Biochemist: The target is a shikimate dehydrogenase from Bacteroidota, possibly just one domain of it. The binder is a 93-residue minibinder.

Target sequence: MRQFGLIGKNLSHSFSKQYFEQKFGKEGITDASYSLFELVEIGEFTALVQEHQLSGLNVTIPYKEAILPYLDEIDEEAKAIGAVNTIQFTESGLKGFNTDVIGFRNSIKPFLENIHTRALILGTGGAAKAVAYVLENLGIKITYVSRNPKAENELSYTDINSFVMKHHLLIVNTTPIGTFPNITEAPELPYEYLTEQHFLYDLVYNPSETQFLQHAKAAGAIAINGEQMLKIQAEEAWKVWEKG

Starting binder: SELIEEVREILEDLVEVMEEILERIPNEELGEKLEEVRRMIEEEKYDADLVIDIIELFDRVAKRAGPEEFKDELRRLDKYRFKLIKVGSKMER

A model of the two together, with the target as the first chain:
Amino acid sequence: MRQFGLIGKNLSHSFSKQYFEQKFGKEGITDASYSLFELVEIGEFTALVQEHQLSGLNVTIPYKEAILPYLDEIDEEAKAIGAVNTIQFTESGLKGFNTDVIGFRNSIKPFLENIHTRALILGTGGAAKAVAYVLENLGIKITYVSRNPKAENELSYTDINSFVMKHHLLIVNTTPIGTFPNITEAPELPYEYLTEQHFLYDLVYNPSETQFLQHAKAAGAIAINGEQMLKIQAEEAWKVWEKG
Amino acid sequence: SELIEEVREILEDLVEVMEEILERIPNEELGEKLEEVRRMIEEEKYDADLVIDIIELFDRVAKRAGPEEFKDELRRLDKYRFKLIKVGSKMER
Repeated sequence: MRQFGLIGKNLSHSFSKQYFEQKFGKEGITDASYSLFELVEIGEFTALVQEHQLSGLNVTIPYKEAILPYLDEIDEEAKAIGAVNTIQFTESGLKGFNTDVIGFRNSIKPFLENIHTRALILGTGGAAKAVAYVLENLGIKITYVSRNPKAENELSYTDINSFVMKHHLLIVNTTPIGTFPNITEAPELPYEYLTEQHFLYDLVYNPSETQFLQHAKAAGAIAINGEQMLKIQAEEAWKVWEKG
Repeated sequence: SELIEEVREILEDLVEVMEEILERIPNEELGEKLEEVRRMIEEEKYDADLVIDIIELFDRVAKRAGPEEFKDELRRLDKYRFKLIKVGSKMER
């Protein structure tokens, strides 16, 4: 029996558990399971590994950075980002990967056009850093947006007007604003300035069409949610585990 | 008035980095665009949208020539582009 799972702090609802259970059923995989492992603190990781015969793990908030000292190797992309969401168990030890980056890259790349030269990234946390890493590697300049900007490349929501919207045709929401159950909320943007040249990407996947994305559709802009990103990152994690 | 003076200072700084790029990458189109920026400064009639487009042209040419070789110039171009976006947002308030 191959044991897989997700480590995090609050795991009452998990895309990954549901995804892998459906995958195992559809593909006739009867020798694998996927469990949720809630850790109060990252220090509990060592005991978890000792108590279970694990074949692979995913890592979510808040442990994607804190897990790094427990790994024997870290893939180059994950090392550059400074965060891991996937752990491969090998004969030589634990190796960390970041499949969120692959998920975001592969889900957004087919929709990008030459006019998408700059992006607003809503939020400044770990997800925002992964998004920025991908976009910068694709040659897209980024501007972070937060309620209390601290850095030179950050704007507040009140700084965003028609001029800012005109010069940032790609807008990526990395915040939980608009996610279930608070589905009537949206990031505080001047949506009246959206055009059909804009591209709005919401990392939120539930609901499938957030208020943020409804504004994009009303303007004729590209509107993508986080569902495909989550599917791709899960499949890439599976590929990592199958190779080990 | 304060914002207009800030734009002028940004453009003057930008001209310096554009000159440094042109000294190392002779390019007639870039030269014409640099003169457009100089003319904006002389006439005190600023077009932030046009300047941002010009910055992007310089950025593309410098990246193609050598991103490590022009690392400092690319960093300065990005800095001034962002300052223009920020000032432009304040002027539209």

Where do they meet?

Structural biologist: Binder helices 3 and 4 lie across target strands carrying Arg118, Lys141 and Leu155, and a helix carrying Phe163, Lys166 and His167. Every structure and effect here is computed, with no experimental confirmation.

Biochemist: What does Phe82Val+Lys86Arg do to the binder?

Structural biologist: The predicted effect is positive. On helix 4, Phe82 lies against the target's Thr143, Glu152, Asn153 and Leu155, while the smaller valine reaches only the last two. Arg86 keeps lysine's contact with Leu155 and adds a salt bridge to Asp159. Three more salt bridges form elsewhere, including binder Asp53 to Arg118 and binder Asp78 to Lys141. Shedding bulk may let the helices settle closer, but neither mutation can be credited separately. This becomes the working design.

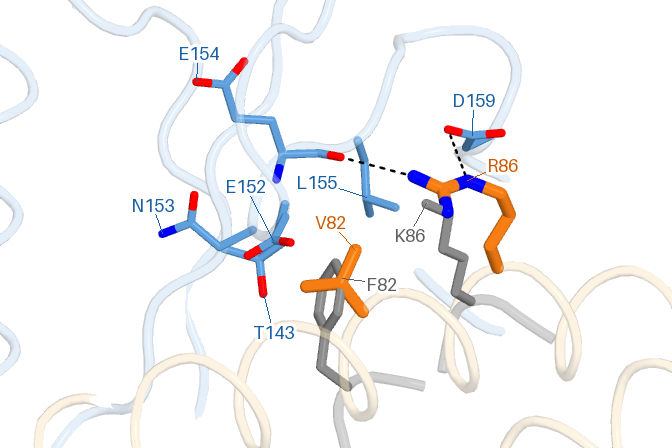
Phe82Val+Lys86Arg near target Asn153, Leu155 and Asp159, with old side chains gray, new ones orange and target residues blue. Here and below, any dashes link polar atoms that lie close in one sampled model; the text follows the consensus of the predictions, so the two can differ.

Biochemist: And Ile52Val+Asp53Met+Lys90Leu?

Structural biologist: The modelled interface deteriorates, and the binder can no longer be placed reliably. In the working design, helix 3 sets Ile52 against the target's Phe163 and pairs Asp53 with Arg118; Lys90 has no stable partner. Valine is shorter and methionine uncharged, so either could undermine this patch. We keep the working design.

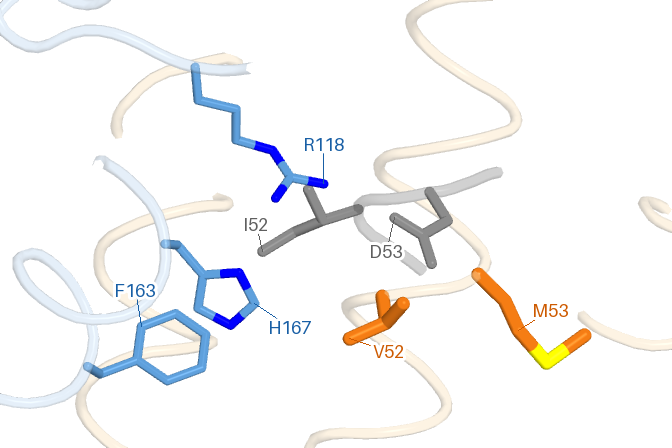
Ile52Val+Asp53Met laid onto the earlier design's pose, near target Arg118, Phe163 and His167.

Biochemist: How about Ala48Val+Glu56Thr+Lys83Gln?

Structural biologist: The modelled interface improves greatly. On helix 3, Thr56 replaces glutamate's salt bridge to the target's Arg118 with a hydrogen bond. Binder Ile52 now also rests against Arg118 and His167, and Asp59 against Lys141, so perhaps the shorter side chain permits a snugger fit. Val48 only grazes Phe163, where alanine made fuller contact, and position 83 has no consistent partner either way. All three carry forward, their individual shares unknown.

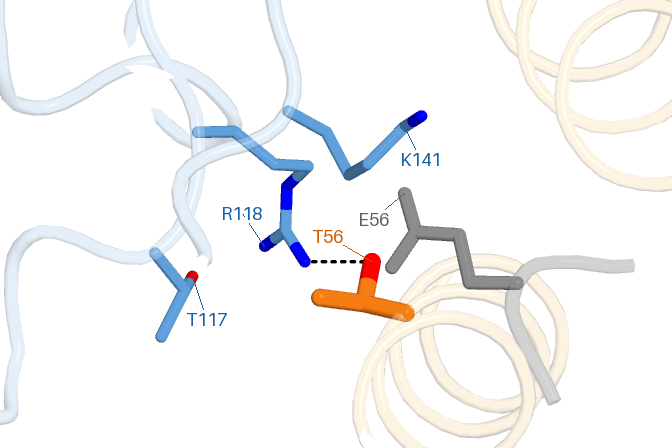
Glu56Thr with target Thr117, Arg118 and Lys141.

Biochemist: What happens with Arg60Tyr?

Structural biologist: Its predicted effect is positive, and it joins the working design. Arg60, on helix 3, donates a hydrogen bond to the backbone of target Gly139, whereas tyrosine makes no lasting contact. The contacts don't explain the gain, though removing positive charge near a basic patch might help.

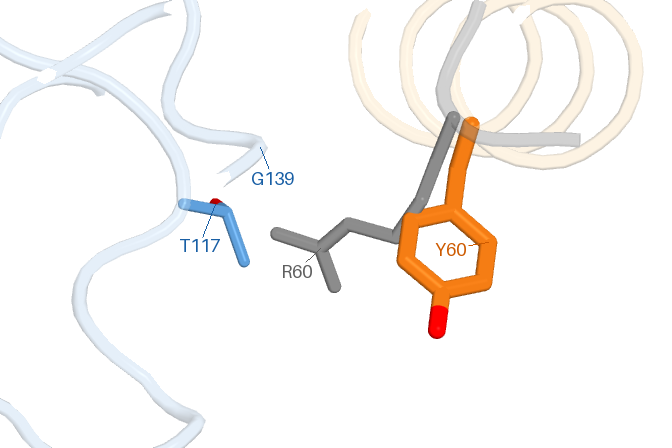
Arg60Tyr with target Thr117 and Gly139.

Biochemist: And Tyr60Arg+Lys63His+Arg64Ala?

Structural biologist: Here the modelled interface deteriorates sharply. Lys63, on helix 3, has a salt bridge and a backbone hydrogen bond with the target's Glu136; histidine, shorter and mostly neutral, only brushes it. Arg60 bonds to the backbone of target Asn114, and position 64 has no regular partner before or after. Binder Asp78 also loses its bridge to Lys141. The blame can't be divided, and none is kept.

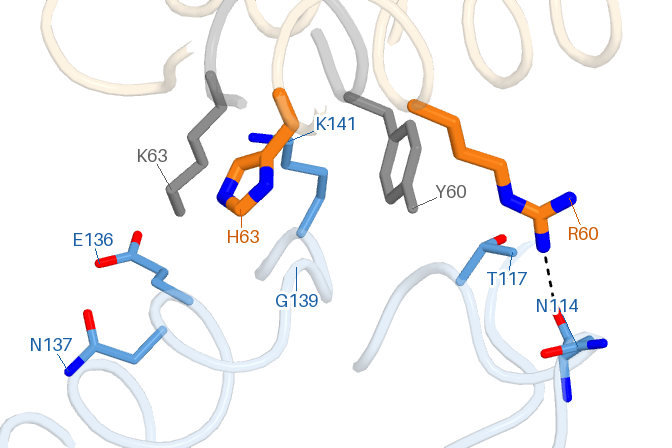
Lys63His and Tyr60Arg near target Asn114, Glu136, Gly139 and Lys141.

Biochemist: What about Tyr60Arg+Lys79Val+Ser89Ala?

Structural biologist: The predicted effect is strongly negative, so the working design stands. Arg60 contacts the target's Thr117 and Gly139. On helix 4, Val79 leans on Glu152 as lysine does, but without the complementary charge. Ala89 lacks serine's hydroxyl and loses hydrogen bonds to Asp159 and Asn161, retaining only its own backbone's bond to Asn161. Any of the three could be responsible.

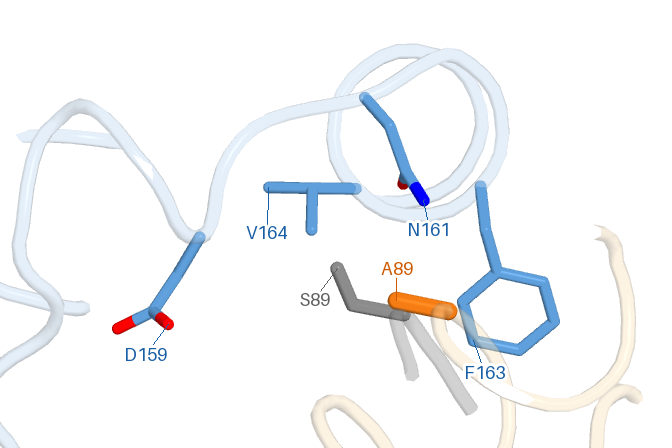
Ser89Ala with target Asp159, Asn161, Phe163 and Val164.

Biochemist: How does Lys63His+Asp78Asn fare?

Structural biologist: The modelled interface deteriorates markedly. His63 again fails to hold the target's Glu136. On helix 4, neutral Asn78 removes a close approach of like charges with Glu136, but gives up the salt bridge to Lys141 and only skims Ile142 and Asn153. Losing two charge pairs plausibly outweighs that relief, and the candidate is dropped.

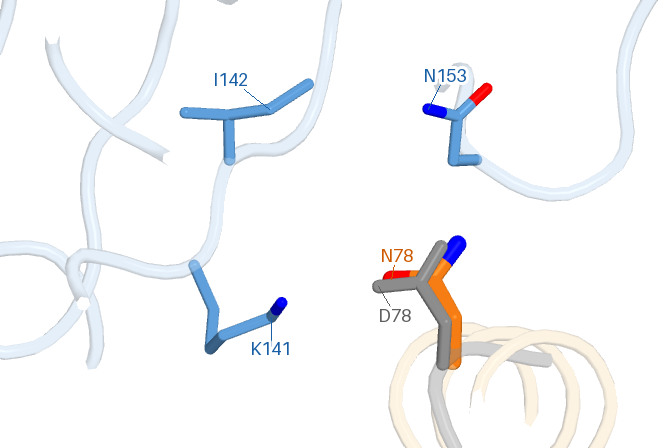
Asp78Asn with target Lys141, Ile142 and Asn153.

Biochemist: And Asp49Tyr+Asp78Asn?

Structural biologist: A large negative effect is predicted, and neither is kept. Asp49, on helix 3, forms a salt bridge with the target's Lys166 and a hydrogen bond with His167. Tyrosine trades these for packing against Arg118, Phe163, His167 and His168, while binder Ile52 loses its hold on the first three. The ring seems to crowd out its neighbour. Asn78 also forfeits the Lys141 bridge, so both mutations are suspect.

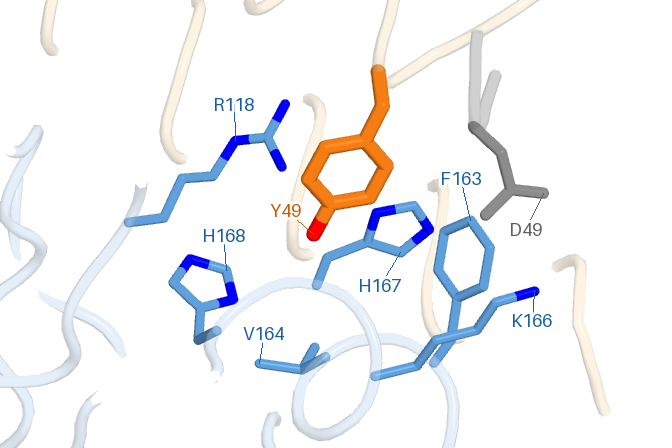
Asp49Tyr among target Arg118, Phe163, Lys166, His167 and His168.

Biochemist: What comes of Thr56Glu+Asp59Glu+Arg81Leu?

Structural biologist: The modelled interface deteriorates severely, leaving no trustworthy pose, so we discard the candidate. In the working design, Thr56 bonds to the target's Arg118 and Asp59 pairs with Lys141. Arg81, on helix 4, hydrogen-bonds to Thr143 and the Ile142 backbone despite the like charge of nearby Lys141. Leucine's side chain can't make those bonds, and the longer glutamates may fit poorly.

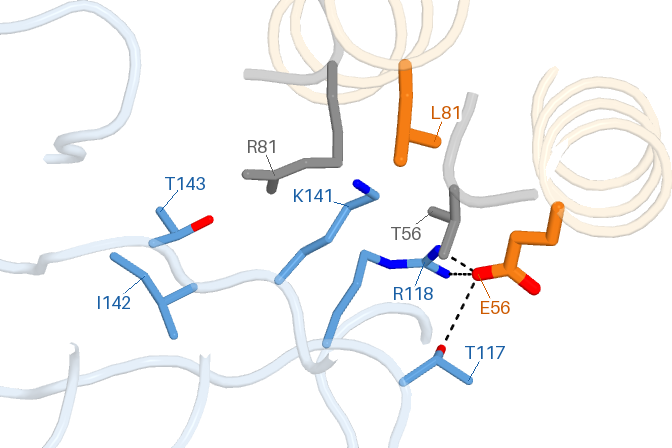
Arg81Leu and Thr56Glu near target Arg118, Lys141, Ile142 and Thr143.

Biochemist: And Ser89Ala by itself?

Structural biologist: The predicted effect is about neutral. The hydroxyl's bonds to target Asp159 and Asn161 disappear, as does binder Glu92's packing on Asn161, while the backbone bond survives. Those lost contacts apparently contribute little, perhaps because water can replace them. The working design retains serine.

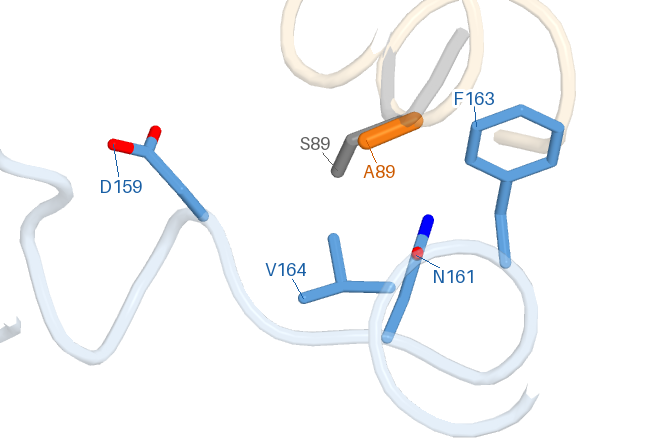
Ser89Ala beside target Asp159 and Asn161.

Biochemist: What about Tyr60Arg+Ser89Ala?

Structural biologist: This time the predicted effect is heavily negative. Ala89 behaves as before, and Arg60 contacts the target's Thr117 and the Gly139 backbone. Since alanine alone is tolerated, arginine is the likely cause despite its added contacts, consistent with the earlier gain from replacing it. Tyr60 stays.

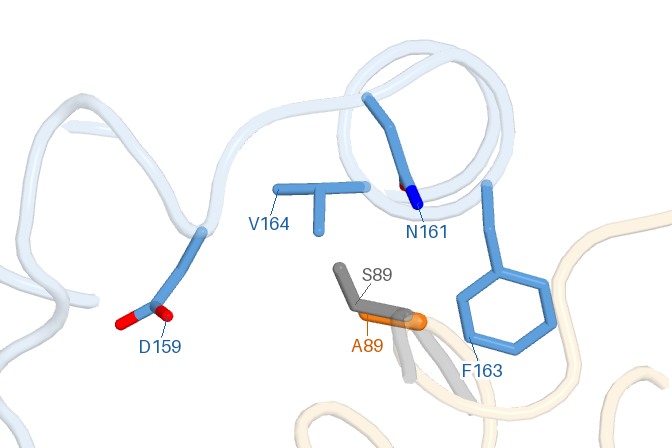
Ser89Ala near target Asp159, Asn161 and Phe163.

Biochemist: And Leu57Arg?

Structural biologist: The modelled interface deteriorates substantially. Neither residue at this helix 3 position touches the target consistently, although distant binder Arg86 loses its bond to the Glu152 backbone. That hardly explains it. Leucine might support the binder's fold, or extra positive charge might be unwelcome. We keep Leu57.

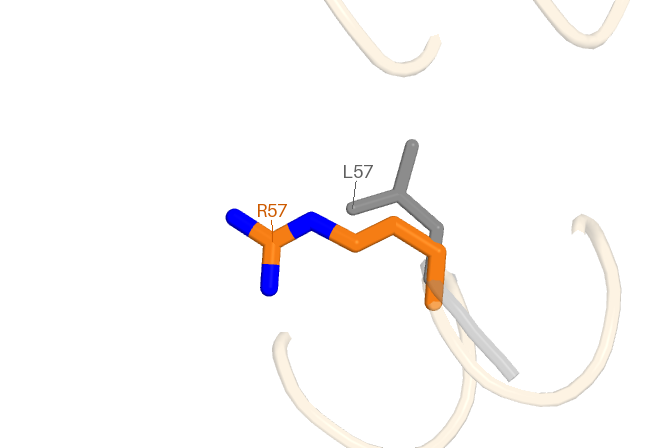
Leu57Arg, with no target residue close enough to draw.

Biochemist: What does Arg64Ala+Ser89Ala give?

Structural biologist: A strongly negative predicted effect, leaving the working design unchanged. Ala89 sheds the same bonds as it does alone, which casts suspicion on Arg64Ala. Yet position 64, on helix 3, has no persistent target contact with either side chain, so any role is presumably indirect.

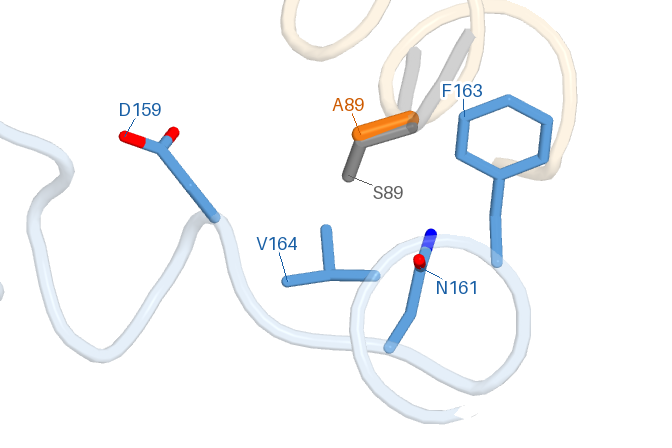
Ser89Ala alongside target Asp159, Asn161 and Val164.

Biochemist: And Ser89Ala+Arg93Ser?

Structural biologist: The modelled interface deteriorates. Arg93, at the binder's tail, lightly touches the target's Thr158 and Asn161; serine grazes only Asn161. Binder Glu92 leaves Asn161 and gains a salt bridge to Lys166. With Ser89Ala neutral alone, losing arginine probably matters, though such faint contacts explain little. Neither mutation is adopted.

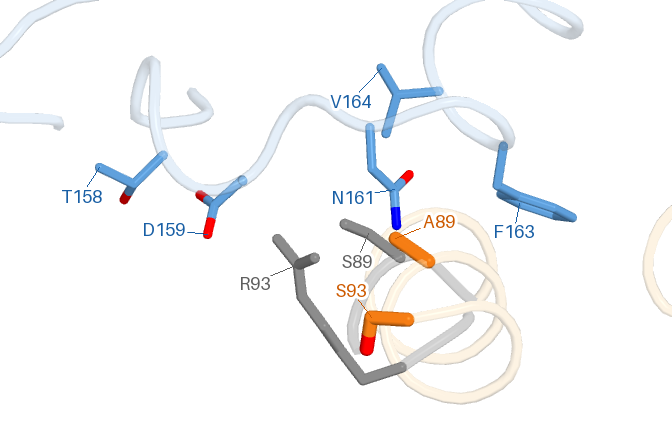
Ser89Ala+Arg93Ser near target Thr158, Asp159 and Asn161.

Biochemist: How about Arg93Pro?

Structural biologist: The predicted effect is negative. Proline loses the tail's light contacts. Binder Arg86 and Glu92 gain salt bridges, but Ile85 leaves the target's His168, and Lys63 and Arg86 each lose a bond to the target's backbone. As serine also fares worse here, arginine's reach or charge may matter more than proline's rigidity. Arg93 stays.

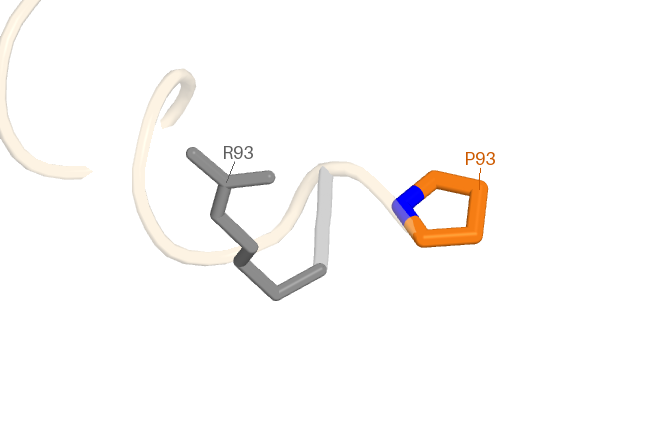
Arg93Pro, with the old binder laid onto the new pose and no target residue close enough to draw.

Biochemist: Which design comes out best?

Structural biologist: The one carrying Ala48Val+Glu56Thr+Arg60Tyr+Phe82Val+Lys83Gln+Lys86Arg. Its interface is confidently modelled and greatly improved over the start.

Its sequence: SELIEEVREILEDLVEVMEEILERIPNEELGEKLEEVRRMIEEEKYDVDLVIDIITLFDYVAKRAGPEEFKDELRRLDKYRVQLIRVGSKMER

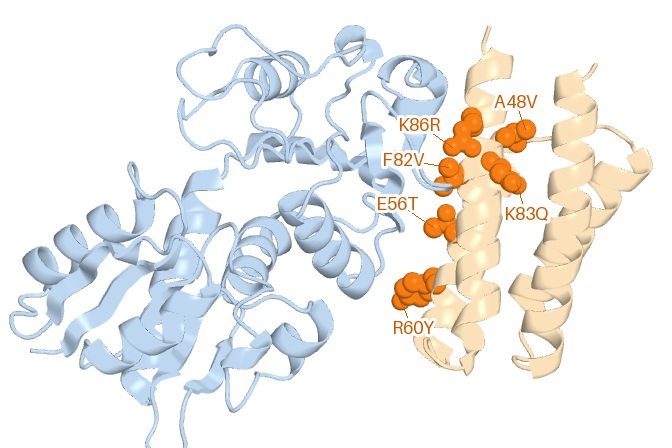
The final complex, with the target pale blue, the binder pale orange and side chains differing from the start as orange spheres.

Biochemist: So what does this target want from a binder?

Structural biologist: The predictions favor carboxylates facing its basic residues: binder Asp49 for Lys166, Asp53 for Arg118, and Asp59 and Asp78 for Lys141. They favor Lys63 opposite Glu136, and arginines at 81 and 86 bonding to the target's backbone. Hydrophobic Ile52 covers Phe163 and His167, Ile85 meets His168, and compact side chains appear to suit 56 and 82. Much of this rests on combined mutations, so individual contributions are inferred.

Position 89 accepts serine or alanine. The predictions argue against arginine at 57 or 60 and against replacing Arg93, and probably against trimming Arg64 or putting a bulky ring at 49. Even positions with little direct target contact deserve care.